Engineer: The target is a NifU family Fe-S cluster assembly protein of the SUF system, from Candidatus Woesearchaeota. The site spans its N-terminus, neighbouring helices and a connecting loop.

The target sequence, possibly a single domain: MEEIYKENIIDHYKNPRNKREMTSADVVSKEHNPLCGDEVTMYFKVDNGTITEVSFTGEGCAISQAAVSLLTDLIKGKKIEEIKKLPAETVLELLGIQISHTRIRCALLGLKTIHNGFRDR

The starting binder, a 123-residue nanobody: QVQLQESGGGLVQPGGSLRLSCAASGDVSRISAMGWYRQAPGHQRELVAVKSRYRPIAYTESVKGRFTISRDNARKMVYLQMNSLKPEDTAVYYCNAVIFLYSEGYTEMIDYWGQGTQVTVSS

Computed backbone of the complex, before any changes:
């Protein structure tokens, strides 16, 4: 099981989905991991409470970049109400491997970016 | 605290079909992925197929197009339909379930296993 998920993480790192700037975004959210310097900016278009487009830019390790890439695919078409409540376990399930204590902040950077972007909505 | 019970194994001729079943009980709502592994004598246990909550179904290369994993959530069952069976498919087949836990910066991935069911493909 882990070998297939490791290959998927590498794929999302080398061929990220939805990695681009978005010039007309309704919501822009940026976070960083001060321990390793990983950085993510996420861009969202919203229509009637639903995420219609999502993209990201940034730099980071394979875990953080793959997690964001996987998250952007998951949340397209979802309601804001739903993505505000996404638990950390969702990200762990997307990655599909055991995440060490030293890598957990990398893994959750994208989720933190989503939650912060929609905190007041 | 998940229990898994396999059934459906047996002896079959090359080219035949079998359907393996796995019943899950206990904390089934927490299961993030279920799958099938197999182990032939003298070999390591290898993944056959996995169906997870958020990921596309994955198969090991040697079974693609011949095996199909499916899940009946209402009956808390997972199945492996095995068609066009070959002698190299002979193994003990194990059901697997995975749970991911997160609490205050701590994470754990827990595997649960069934007892295994023998599949033998012989001429």
């Amino acid at each position: 099981m882990e070998e297939i998920y490791k290959e998927n993480i590498i794929d999302h790192y080398k061929n990220p989905r939805n990695k681009r700037e978005m010039t007309s975004a309704d919501v822009v959210s940026k976070e960083h991991n001060p321990l390793c310097g990983d950085e993510v900016t996420m861009y969202f278009k919203v229509d009637n409470g639903t995420i219609t487009e999502v993209s990201f830019t940034g730099e980071g390790c394979a875990i953080s970049q793959a997690a964001v890439s996987l998250l952007t695919d998951l949340i397209k078409g979802k309601k804001i109400e739903e993505i505000k409540k996404l638990p950390a376990e969702t990200v762990l399930e997307l990655l599909g491997i055991q995440i060490s204590h030293t890598r957990i902040r990398c893994a959750l950077l994208g989720l933190k970016t989503i939650h912060n972007g929609f905190r007041d909505r | 605290q998940v229990q898994l019970q396999e059934s459906g194994g047996g002896l079959v001729q090359p080219g035949g079909s079998l359907r393996l079943s796995c019943a899950a009980s206990g904390d089934v709502s927490r299961i993030s992925a279920m799958g099938w592994y197999r182990q032939a004598p003298g070999h390591q246990r290898e993944l056959v197929a996995v169906k997870s909550r958020y990921r596309p179904i994955a198969y090991t290369e040697s079974v693609k197009g011949r095996f199909t994993i499916s899940r009946d959530n209402a009956r808390k069952m997972v199945y492996l339909q095995m068609n066009s069976l070959k002698p190299e498919d002979t193994a003990v087949y194990y059901c697997n379930a995975v749970i991911f836990l997160y609490s205050e910066g701590y994470t754990e991935m827990i595997d649960y296993w069934g007892q295994g069911t023998q599949v033998t493909v012989s001429s």

How do they meet?

Analyst: Every structure and binding outcome here is a computed prediction, with nothing measured experimentally. Numbering runs sequentially along each chain, without an antibody scheme.

In the binder's CDR2, R53 forms a salt bridge with target E93, while Y54 and R55 lie against the helices. In CDR3, F100, Y102, T107 and M109 cover parts of the target from A88 to L108. Framework residues meet target M1 and I4. Each candidate is built on the incumbent, the best design so far, and compared with it.

Engineer: Evaluate how the swap R55L affects the starting binder.

Analyst: It probably underperforms by a wide margin. Arginine lies against target Y5, N8 and L94 and hydrogen-bonds to N8. A leucine side chain cannot make that bond, but this candidate has no reliable bound structure, so the cause is uncertain. The starting design stays.

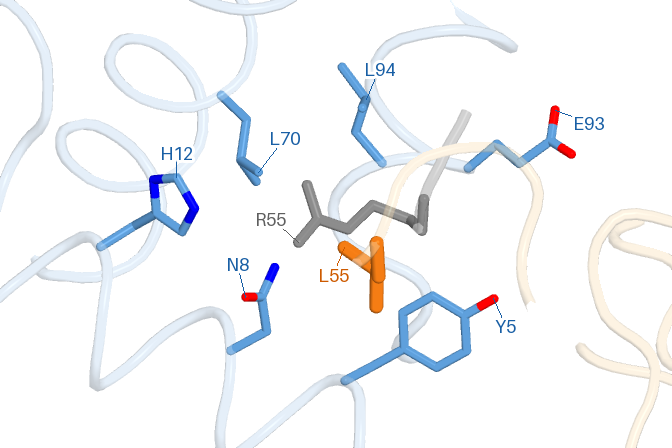
R55L near target Y5, N8 and L94, with the old side chain gray, the new one orange and target residues blue. These views use one predicted model apiece and draw its polar contacts as dashes; some don't hold up in repeat predictions, and the text doesn't count them.

Engineer: Would F100H be a gain or a loss for binding?

Analyst: A predicted loss. Phenylalanine rests on target L92, E93 and G96, whereas the histidine candidate cannot be placed with confidence. A smaller, more polar ring may cover that patch less well.

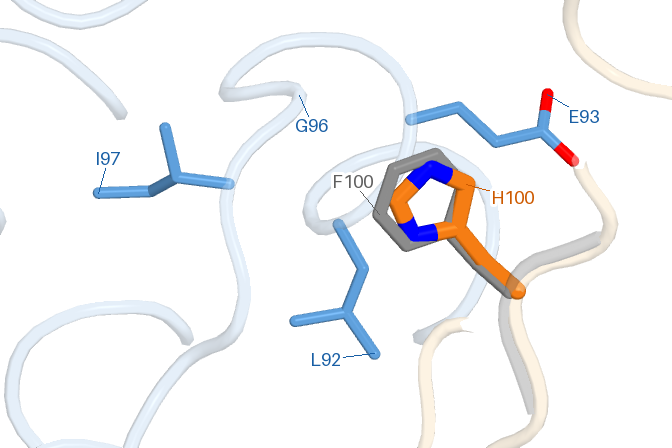
F100H beside target L92, E93, G96 and I97.

Engineer: Rate M109L as positive, negative or null for affinity.

Analyst: Strongly negative, by prediction. Methionine touches target E2, I97 and Q98, and its backbone hydrogen-bonds to Q98. No dependable pose emerges with leucine. Its branched side chain may fit this loop less easily than flexible methionine.

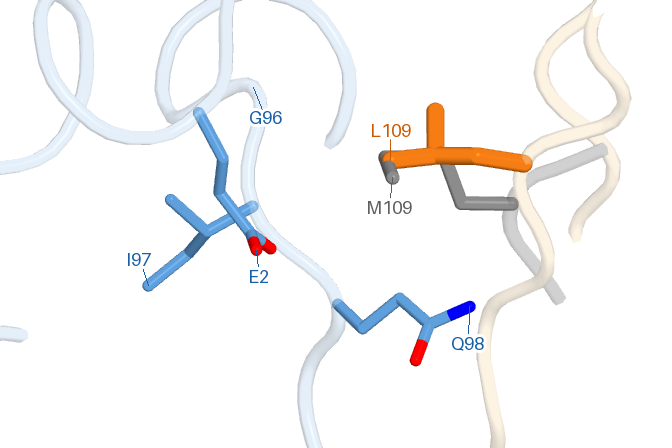
M109L beside target E2, G96, I97 and Q98.

Engineer: Judge the A33T candidate: does binding drop?

Analyst: No, it is predicted to climb. Alanine at this CDR1 position has no consistent contact, while the larger threonine reaches target M1, which may explain the gain. A33T joins the incumbent.

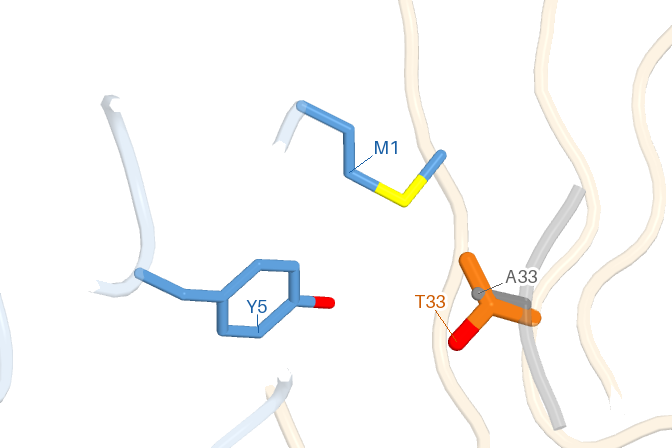
A33T near target M1 and Y5.

Engineer: I need a binder at least as good as the incumbent. Does M109K clear that bar?

Analyst: Yes, and it is expected to surpass it. Lysine keeps methionine's contacts with target I97 and Q98, including the backbone bond, and adds a hydrogen bond to the backbone of target G96. An unbranched chain tipped with a donor seems well suited to a loop offering a carbonyl oxygen. M109K is carried forward.

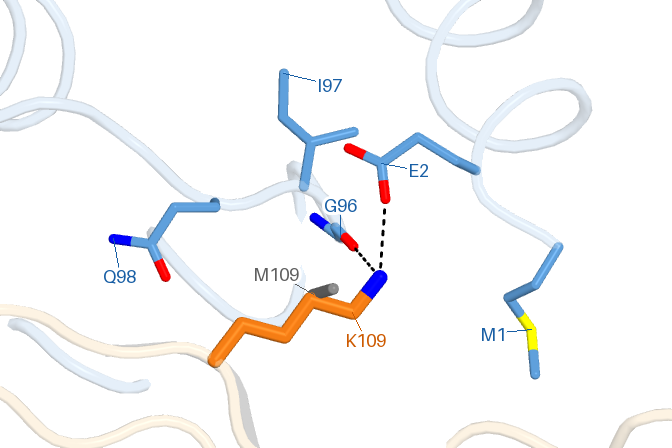
M109K among target E2, G96, I97 and Q98.

Engineer: We are deciding which designs to keep. Should E108Q bind worse than the incumbent?

Analyst: No, predicted binding is about the same. Glutamate and glutamine both merely graze target Q98, so the charge at this CDR3 position seems to matter little. The incumbent keeps E108.

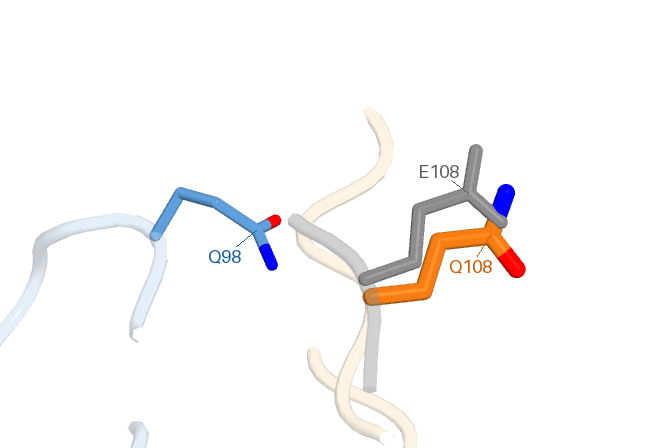
E108Q next to target Q98.

Engineer: Evaluate Y54E+K109R against the incumbent.

Analyst: It probably underperforms. Binder Y54 lies on target L74, T90, E93 and L94. Glutamate keeps only the T90 and L94 contacts and puts a negative charge near E93. Arginine at 109 retains lysine's hydrogen bonds but loses target I97.

Elsewhere, binder R55 gains target L94, binder S52 loses its bond to target Y5, and binder Y102 leaves target I104. Charge repulsion is a plausible cause, though neither swap is isolated. Both are dropped.

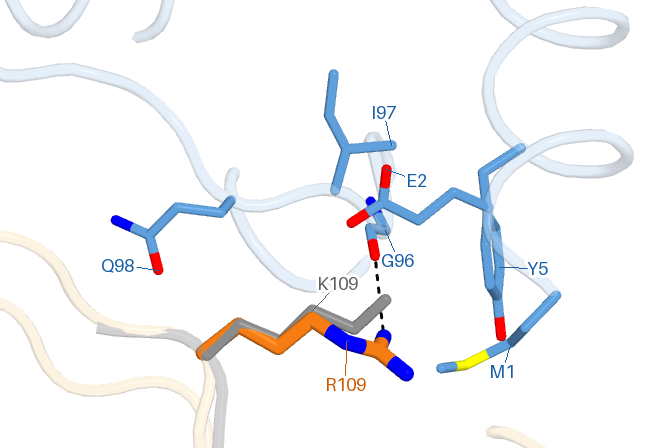
K109R among target E2, G96, I97 and Q98.

Engineer: On the present incumbent, would R55L be a gain or a loss?

Analyst: A predicted gain. Here arginine touches target Y5 and N8, while leucine settles against Y5 and L94, a reasonable home for a hydrophobic side chain. The bond from binder S52 to target Y5 disappears.

The same swap fares far worse without A33T and M109K, so its value depends on the background. Perhaps those swaps steady the pose enough to make arginine dispensable. R55L is kept.

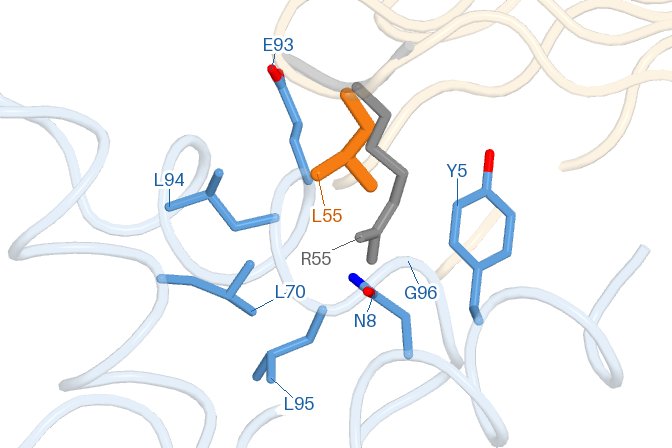
R55L near target Y5, N8, L70 and L94.

Engineer: Rate K109F for affinity: positive, negative or null?

Analyst: Negative, with a large predicted drop. In this incumbent, lysine forms a salt bridge with target E2 as well as engaging G96, I97 and Q98. The phenylalanine candidate has no trustworthy pose. Its ring offers neither charge nor donor and, like leucine, may be the wrong shape.

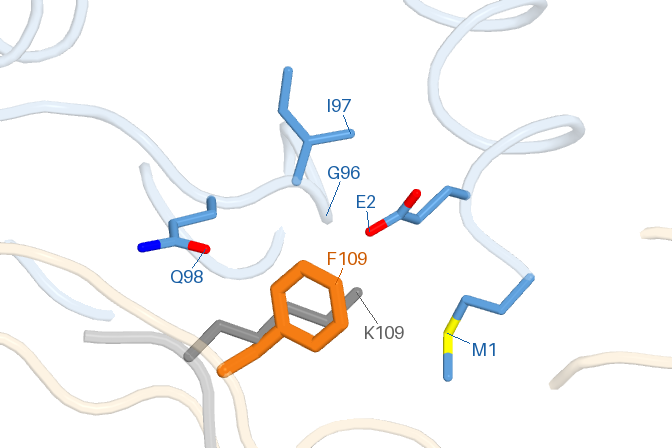
K109F among target E2, G96, I97 and Q98.

Engineer: Judge T107L: does binding drop?

Analyst: Yes, predicted binding drops sharply. Threonine sits against target L92 and I104. Leucine keeps L92 and the backbone bond to target Q98, but trades I104 for Q98 and I99.

New contacts appear at binder A58, Y102 and Y106, yet binder F100 loses target L92, and binder K109 loses target G96 and I97. The extra bulk may push its CDR3 neighbours out of place.

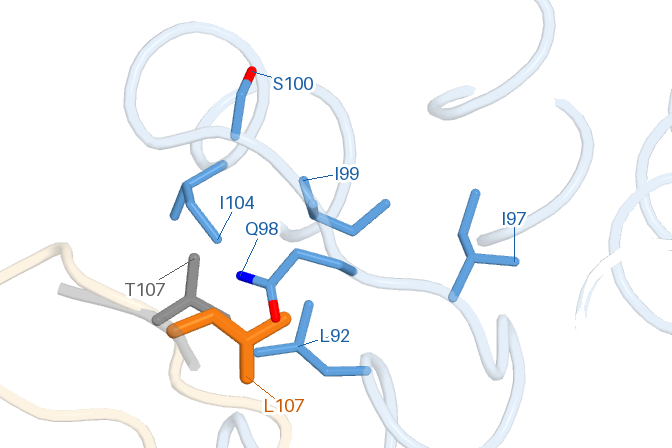
T107L among target L92, Q98, I99 and I104.

Engineer: Does V50I meet the bar set by the incumbent?

Analyst: Yes, it is expected to match it. Valine at this CDR2 position only brushes target I4 and Y5. Isoleucine makes fuller contact with Y5, but binder T107 loses target I104 and binder K109 loses its salt bridge. These changes may cancel out, and V50 stays.

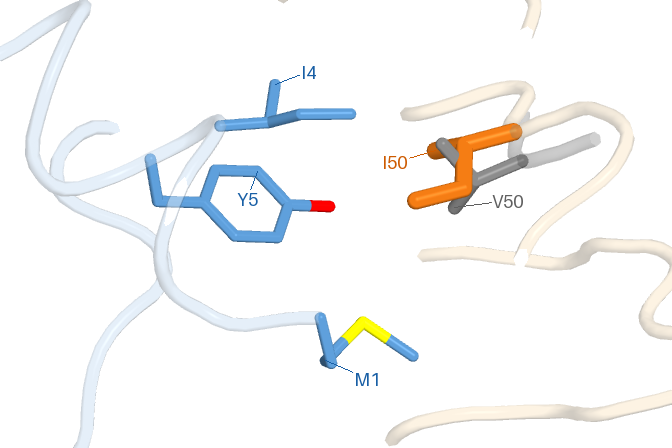
V50I near target M1, I4 and Y5.

Engineer: For deciding what to keep, should L101Y bind worse than the incumbent?

Analyst: No, it is modelled as about the same. Either side chain at this CDR3 position only skims target E89 and L92, so the ring appears to add little. The swap is not retained.

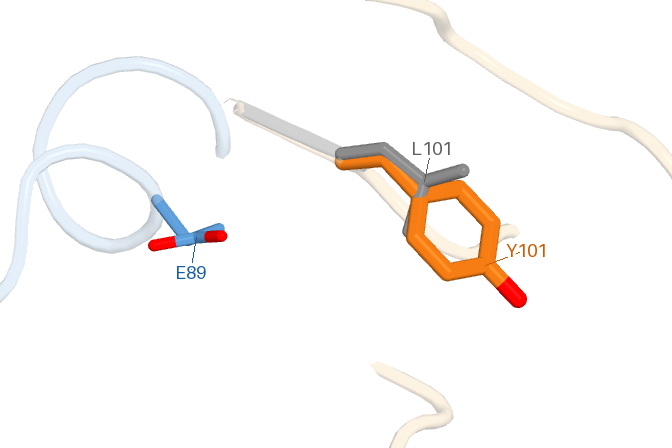
L101Y near target E89.

Engineer: Evaluate how Y102R compares with the incumbent.

Analyst: It probably underperforms badly. Tyrosine spans target A88, E89, I104 and L108, with a backbone bond to E89. Arginine keeps only A88. Binder K109 also loses its salt bridge, its contact with target I97 and its backbone bond to Q98. This suggests that a ring on this largely hydrophobic patch helps hold the rest of CDR3 in place.

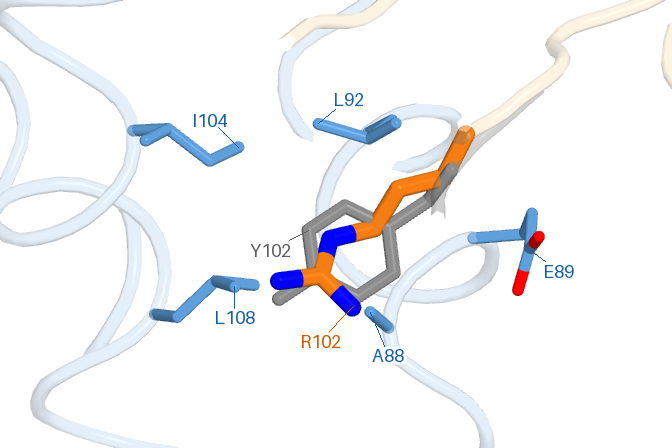
Y102R among target A88, E89, I104 and L108.

Engineer: Would L101F be a gain or a loss?

Analyst: Neither one, by prediction. Like leucine and tyrosine, phenylalanine hardly reaches target E89 and L92. Hydrogen bonds from binder G105 to target H101 and from binder K109 to target G96 disappear, and the contacts do not explain why that costs so little. L101 stays.

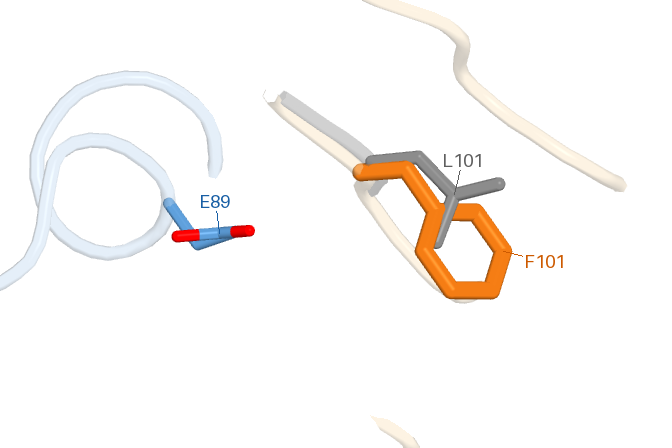
L101F near target E89.

Engineer: Rate F100Y+E108A as positive, negative or null for affinity.

Analyst: Null is the prediction. Tyrosine keeps phenylalanine's contacts with target L92, E93 and G96 and adds a hydrogen bond to the G96 backbone. Alanine, like glutamate, scarcely meets target Q98. Binder K109 gains packing against target G96, while binder G105 loses its bond to target H101. An added hydrogen bond need not bring a net gain, and neither swap is kept.

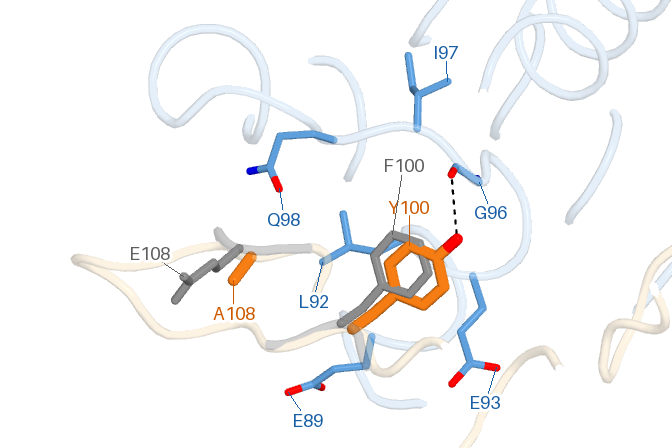
F100Y+E108A near target L92, E93, G96 and Q98.

Engineer: Judge Y54W: does binding drop?

Analyst: No, it is expected to hold steady. Tryptophan covers the same target residues as tyrosine, L74, T90, E93 and L94, and adds a hydrogen bond to E93. Either aromatic seems to provide enough coverage, so Y54 remains.

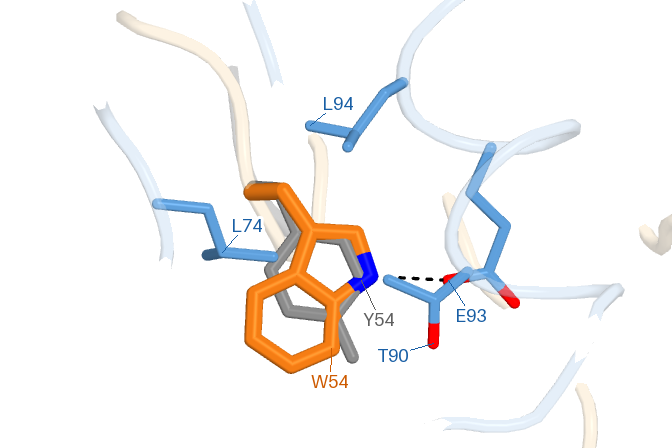
Y54W against target L74, T90, E93 and L94.

Engineer: I need at least the incumbent's binding. Does T33S+T107A clear that bar?

Analyst: Yes, and it is predicted to surpass it. At binder position 33, threonine now only grazes target Y5, as does serine. Alanine at 107 gives up target I104 but keeps L92 and the backbone bond to Q98. Binder Y106 gains contact with target H101, while binder K109 loses its salt bridge.

A small residue at 107 may let CDR3 settle better, consistent with leucine's poor showing, but neither swap can take the credit alone. Both are kept.

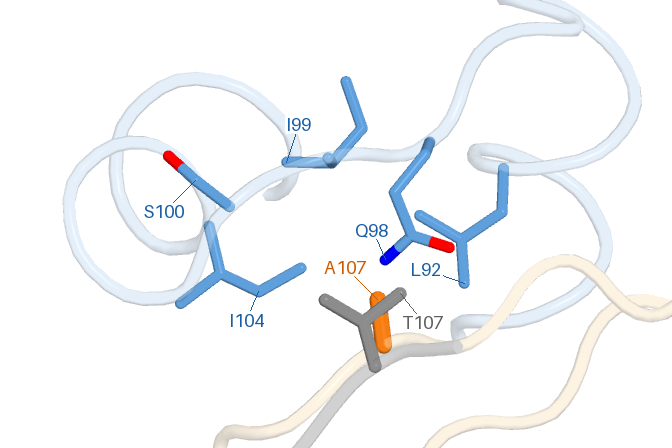
T107A among target L92, Q98, I99 and I104.

Engineer: Which design is best overall?

Analyst: Relative to the start, it is A33S+R55L+T107A+M109K. It is predicted to bind far better, with a confidently modelled interface.

Its sequence: QVQLQESGGGLVQPGGSLRLSCAASGDVSRISSMGWYRQAPGHQRELVAVKSRYLPIAYTESVKGRFTISRDNARKMVYLQMNSLKPEDTAVYYCNAVIFLYSEGYAEKIDYWGQGTQVTVSS

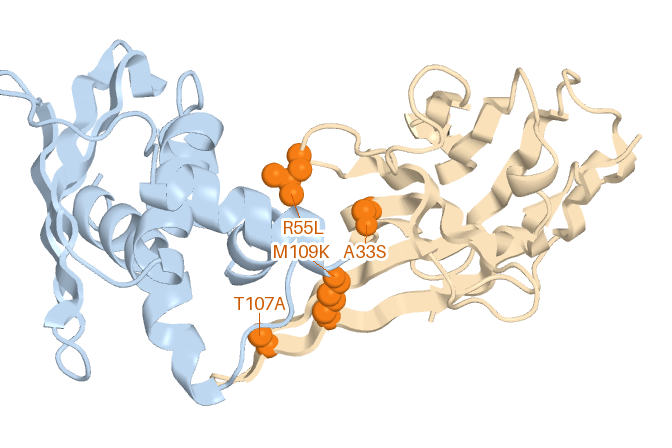
The whole final complex, with the target pale blue, the binder pale orange and side chains that differ from the start as orange spheres.

Engineer: What does this target want from a binder?

Analyst: The predictions favor aromatic side chains on its helices: tyrosine or tryptophan at binder 54 over target L74 and L94, phenylalanine or perhaps tyrosine at binder 100 over target L92, and tyrosine at binder 102 over target I104 and L108. Binder R53 supplies a salt bridge to target E93, though no swap tests it.

Along the target's G96 to Q98 loop, they favor backbone hydrogen bonds from binder 107 and 109, with a small side chain at 107 and lysine at 109. Leucine at binder 55, against target Y5, is favored only in the background already changed at 33 and 109. Serine or threonine suits binder 33, while the swaps at 50, 101 and 108 make little difference.

In the binder, the predictions argue against histidine at 100, arginine at 102, leucine at 107, and leucine or phenylalanine at 109. Less certainly, they also disfavor a negative charge at 54, next to target E93.